The starting design is a helical minibinder of 93 residues that rests two helices against a surface of Moheibacter thioredoxin made mostly of loops.

Target sequence: MFVEIAEDNLQEVLNQNPKVLVQFGATWCGNCRLLKPKVKRLAEAYPEIQFIYVDAEKFPESRKLAEVNNLPTFAIFKDGKFVNQVVTSKEEHLKEITNEIAGL

Starting binder: SKEELKKRLKFVKIIVGSFLNFAEGIEDPKIKKEIKKLTKKIKRLALKQAKKLNPVELADFVIKYLREKEPELYKLIPPEFFKWLLARAKDNQ

Here is the predicted structure of the unmutated complex.
Amino acid sequence: MFVEIAEDNLQEVLNQNPKVLVQFGATWCGNCRLLKPKVKRLAEAYPEIQFIYVDAEKFPESRKLAEVNNLPTFAIFKDGKFVNQVVTSKEEHLKEITNEIAGL
Amino acid sequence: SKEELKKRLKFVKIIVGSFLNFAEGIEDPKIKKEIKKLTKKIKRLALKQAKKLNPVELADFVIKYLREKEPELYKLIPPEFFKWLLARAKDNQ
Repeated sequence: MFVEIAEDNLQEVLNQNPKVLVQFGATWCGNCRLLKPKVKRLAEAYPEIQFIYVDAEKFPESRKLAEVNNLPTFAIFKDGKFVNQVVTSKEEHLKEITNEIAGL
Repeated sequence: SKEELKKRLKFVKIIVGSFLNFAEGIEDPKIKKEIKKLTKKIKRLALKQAKKLNPVELADFVIKYLREKEPELYKLIPPEFFKWLLARAKDNQ
């Protein structure tokens, strides 16, 4: 399932979902827009993973749950705890980190 | 110091990456090319200034440079982008 948060509440999402993959982005981020459809397709393929999009400018408390300096940043969480992250514009790397959280 | 220089060089990478990422979202290929060309110049200037400027000062320098020397391209860059750079600068001091 793919959800774009509308409030600065990522911690609540992490508490409610065992496996979460977060895409951190921004409105000016071209690569964020290009990758978003690919993330939506992955969400269909991995129903056990909650996929979340976070605008890292609008939601600073949510951004602070990972180390977000460059965009897009993809971060994975298991049982509310940070596991790993990657900054990438390549679908290959997105698939790799998705496989990582799927196998936990 | 070497540690301060490392932080400043890391922040120059954040500046460059942000401009390139913004450029990828521009549909007009001529403008996209101009922003990428501008990014190369910003990298050169920021690397030179990193010898004496901390991340917040580097971000201010880049914004001032654009406003004064590249006003037409400056107008194309949304204020949210500059707010992002300043926020990243503060977090990376």

On binder helix 1, I14 lies against target N69, S18 and F22 touch target W28, and N21 hydrogen-bonds to target G30, N31 and L71. On helix 5, F81 also meets target W28, while W84 nestles among target W28, A56, E57, R63, N69 and L71. All structures and binding effects here are computed predictions, not experimental findings. Each variant is made from the best design so far, called the baseline, and compared with it.

Binder E34, on helix 2, has no lasting contact with the target. Would E34K tighten or loosen the grip? Neither, the prediction suggests, so the baseline stays. The lysine makes no lasting contact either, which probably explains why reversing the charge matters so little.

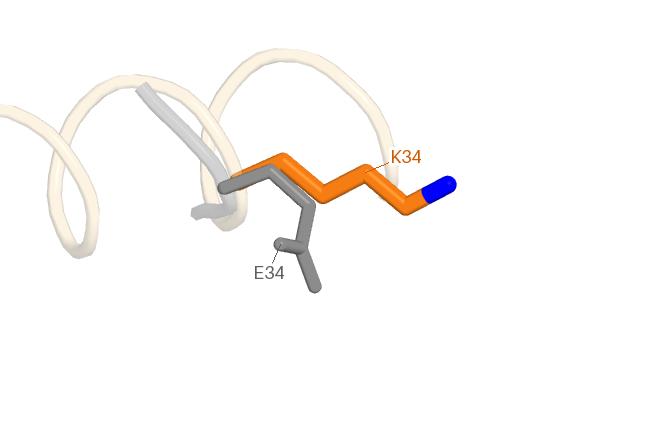
E34K is shown with the old side chain gray and the new one orange; target residues, blue in close-ups, are too distant to appear. Only one of the repeated predictions is pictured each time, with dashes for its possible hydrogen bonds; the text counts only contacts that most of the models share.

Binder G25, on helix 1, hydrogen-bonds through its backbone to target R33. Does G25E tend to improve or spoil binding? It is predicted to improve it, and joins the baseline. The glutamate lies against target G30 and forms a salt bridge with R33. Placing an acid beside that arginine, where there was no side chain, plausibly supplies the gain.

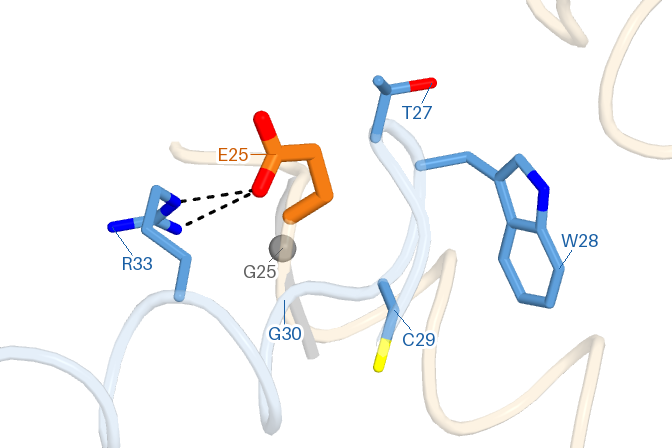
G25E is shown with target T27, W28, C29, G30 and R33.

Binder D91, on helix 5, forms a salt bridge with target R63. Is D91E likely to make the binder stickier? No, it is predicted to be less sticky, and D91 stays. The bridge survives, but helix 1 shifts, with S18 and N21 losing contact with target W28. Accommodating the longer side chain may nudge the whole binder.

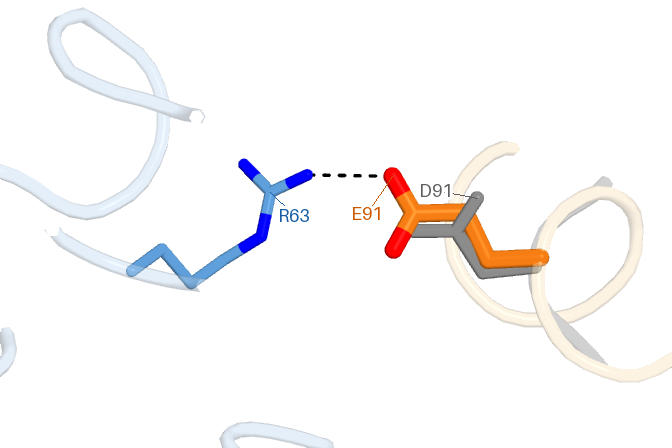
D91E is shown with target R63.

Would D91S, which removes that same acidic partner of target R63, tighten or loosen the grip? Neither is expected, and the baseline is unchanged. Serine keeps no regular contact with the target, so the salt bridge appears dispensable. A short side chain may matter more here than a charged one.

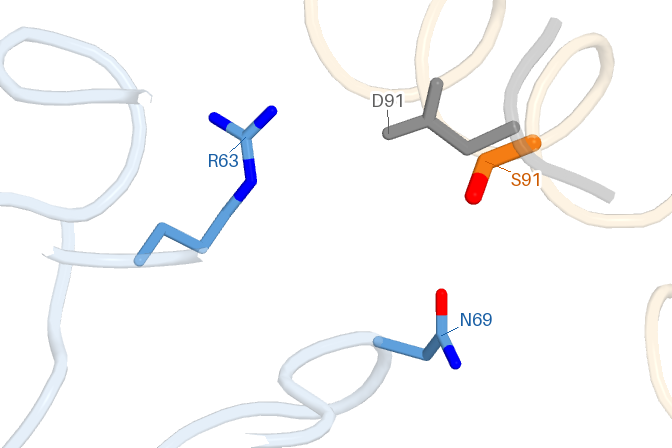
D91S is shown with target R63 and N69.

Binder N92, near the end of helix 5, hydrogen-bonds to target N69. Does N92L improve or spoil binding? It improves predicted binding and is carried forward. Leucine has no lasting target contact, and binder R88 also loses its hydrogen bond to target N69, while the backbone of binder W84 gains one to target E57. These contacts do not clearly explain the gain, though leucine's preference for helices may help.

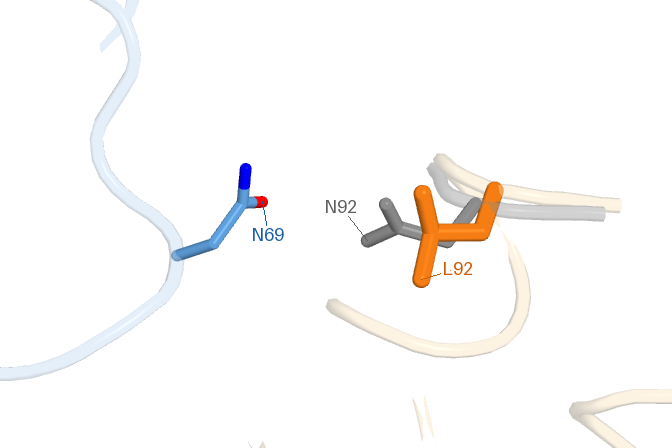
N92L is shown with target N69.

Binder E80, on helix 5, only grazes target W28 and E57. Is E80K likely to make the binder stickier? No, it is computed to be far less sticky, and is dropped. Lysine presses against target W28, while binder W84 loses its hydrogen bond to target E57 and binder R88 leaves target R63. A positive charge near an acid looks attractive, but the long side chain may unseat helix 5.

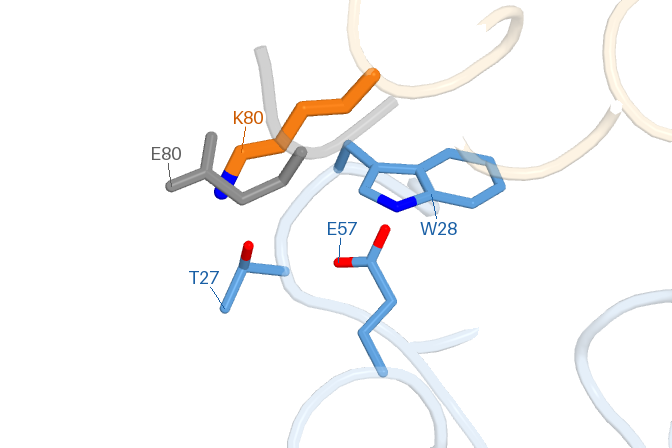
E80K is shown with target T27, W28 and E57.

Binder F82, also on helix 5, makes no sustained contact with the target. Would F82L tighten or loosen the grip? Loosen it greatly, by prediction, so F82 stays. Leucine does not engage the target either, yet helix 1 trades packing against target W28 and C29 for new hydrogen bonds. The aromatic ring may support the binder's own fold and so position the interface helices.

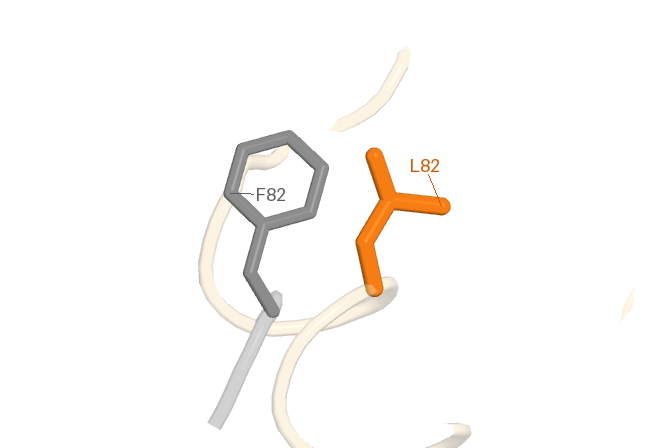
F82L is shown with no target residue near enough to draw.

Does D91Y, which puts a ring in place of the aspartate paired with target R63, improve or spoil binding? It is predicted to spoil it badly, and is discarded. The variant has no reliable modelled placement, so its contacts cannot be read. Taken with glutamate and serine, tyrosine suggests that this position tolerates extra size poorly.

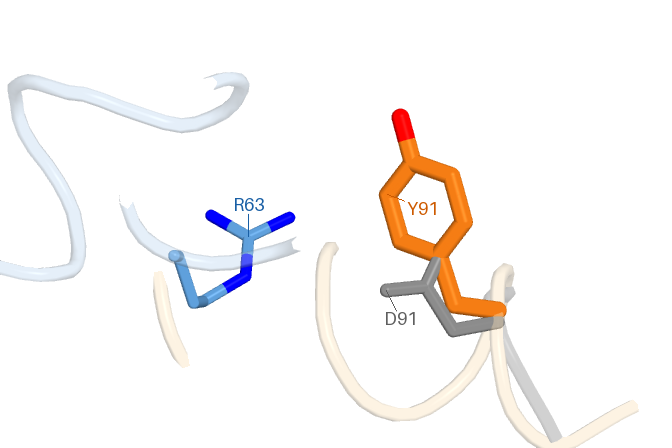
D91Y is laid onto the earlier design's pose beside target R63.

Binder E25 touches target G30 and pairs with R33. Is E25R likely to make the binder stickier? No, weaker binding is expected, and E25 remains. Arginine hydrogen-bonds to the backbone of target T27 and lies against W28, G30 and R33. Repulsion between the two arginines probably outweighs the added contacts.

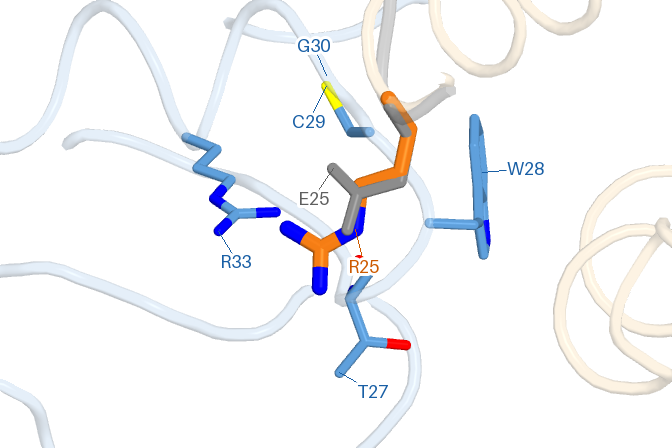
E25R is shown with target T27, W28, C29, G30 and R33.

Would E25D, which shortens the acid facing target G30 and R33, tighten or loosen the grip? Neither, as modelled, so the baseline keeps glutamate. Aspartate preserves the salt bridge and touches target W28 and G30. At this position, charge seems to matter more than length.

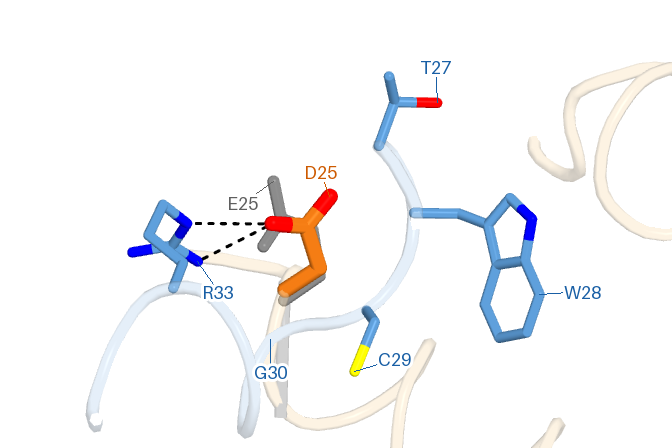
E25D is shown with target T27, W28, C29, G30 and R33.

Binder F22, on helix 1, only brushes target W28 in the baseline. Does F22M improve or spoil binding? It spoils predicted binding severely and is left behind. Methionine makes fuller contact with target W28, while binder E24 loses contact with target N31. That hardly explains so large a loss; perhaps the rigid ring braces the binder in a way a flexible chain cannot.

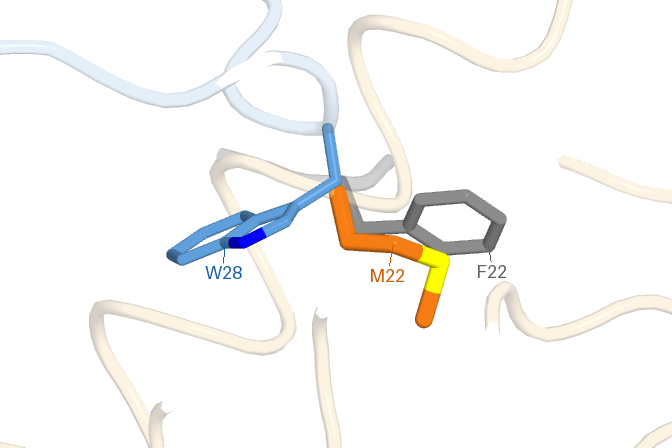
F22M is shown with target W28.

Binder S18 on helix 1 touches target W28, binder I77 sits in a loop without lasting target contact, and binder E80 grazes target W28 and E57. Is S18N/I77F/E80G likely to make the binder stickier? Yes, it is predicted to be stickier, and all three mutations enter the baseline.

Binder N18 hydrogen-bonds to the backbone of target N69 and rests on N70, while binder F77 and G80 engage the target no more than their predecessors. Binder E24 gains a salt bridge with target K90, and binder N21 trades contacts with target W28, C29 and G30 for a backbone hydrogen bond to N31. The asparagine amide suits an exposed loop backbone, but no single mutation can be credited.

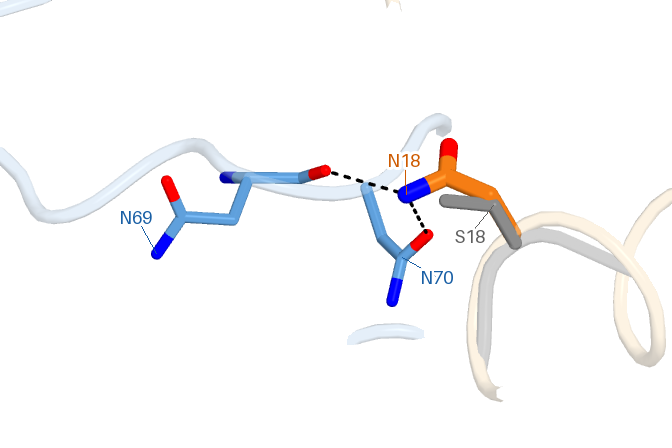
S18N is shown with target N69 and N70, with the old binder laid onto the new pose.

Binder G17 on helix 1 skims target N70, while binder R44 on helix 2 and A87 on helix 5 have no regular target partners. Would G17Q/R44K/A87D tighten or loosen the grip? Neither, by prediction, and none is kept. Binder Q17 settles against target N70 as binder W84 loses that contact. Binder K44 stays unengaged, and D87 brings its negative charge near target E57. These effects may cancel, or each may be small.

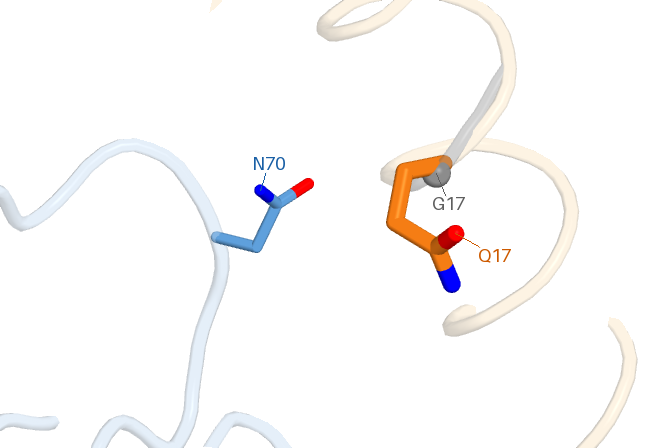
G17Q is shown with target N70.

On binder helix 5, G80 grazes target W28 and E57, and D91 pairs with target R63. Between them, W84 contacts target W28, A56, E57, R63 and the loop from V68 to L71. Does G80Y/W84S/D91Q improve or spoil binding? It is predicted to spoil it badly, and the baseline stands. No dependable pose emerges. Losing the large tryptophan ring is a natural suspect, but the bigger side chains at binder positions 80 and 91 could also contribute.

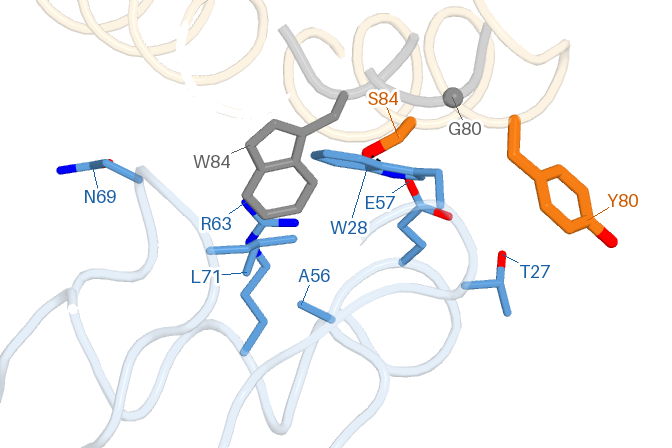
W84S and G80Y are shown with target T27, W28, A56, E57, R63, N69 and L71.

Binder K10, on helix 1, forms a salt bridge with target E67. Is K10F likely to make the binder stickier? No, it is expected to be far less sticky, so K10 stays. Phenylalanine only skims target E67 and N69, and the bridge from binder E24 to target K90 disappears too. A nonpolar ring cannot replace the charge pair, which may help align the whole helix.

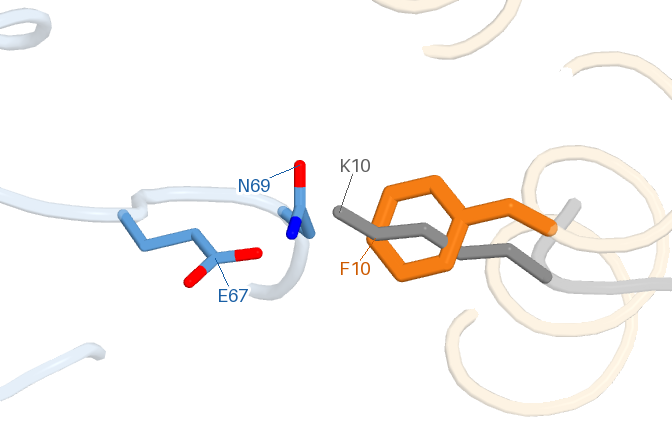
K10F is shown with target E67 and N69.

Binder P78, in the loop before helix 5, rests against target W28. Would P78L tighten or loosen the grip? Loosen it sharply, as computed, and proline is retained. Leucine still touches target W28, though binder W84 loses contact with target N70. The contacts change little, so proline's value may lie in stiffening the turn into helix 5.

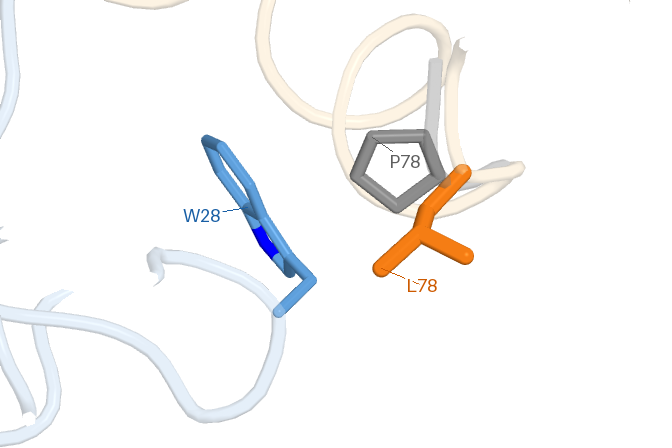
P78L is shown with target W28.

The best design overall carries S18N/G25E/I77F/E80G/N92L. It is predicted to bind far better than the start, and its interface is modelled with confidence.

Final binder: SKEELKKRLKFVKIIVGNFLNFAEEIEDPKIKKEIKKLTKKIKRLALKQAKKLNPVELADFVIKYLREKEPELYKLFPPGFFKWLLARAKDLQ

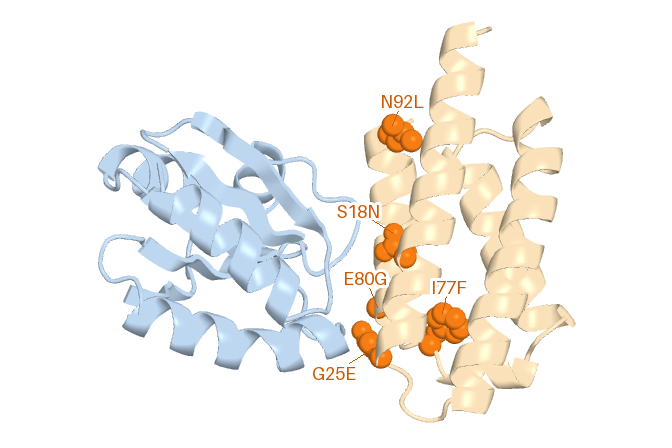
The final complex is shown with the target pale blue, the binder pale orange and the side chains that differ from the start as orange spheres.

The predictions favor a binder that gathers rings around target W28. Binder P78, F81 and W84 do this, with W84 also reaching the target loop from V68 to L71, although F81 is never varied and W84 never alone. Around that center they favor polar partners: lysine at binder position 10 for target E67, and either acid at position 25, near target G30, N31 and R33. The best design also pairs binder E24 with target K90 and binder N18 with the backbone of target N69, with N18 favored as part of a set with F77 and G80.

Elsewhere on the binder, the predictions favor a short side chain at 91, leucine at 92, and phenylalanine at 22 and 82, even though those last three positions make little or no target contact. They disfavor arginine at 25, lysine at 80, extra bulk at 91, and swapping K10 or P78 for the hydrophobic residues tried. Added contact does not appear to pay when it brings like charges together or may disturb how the two helices sit.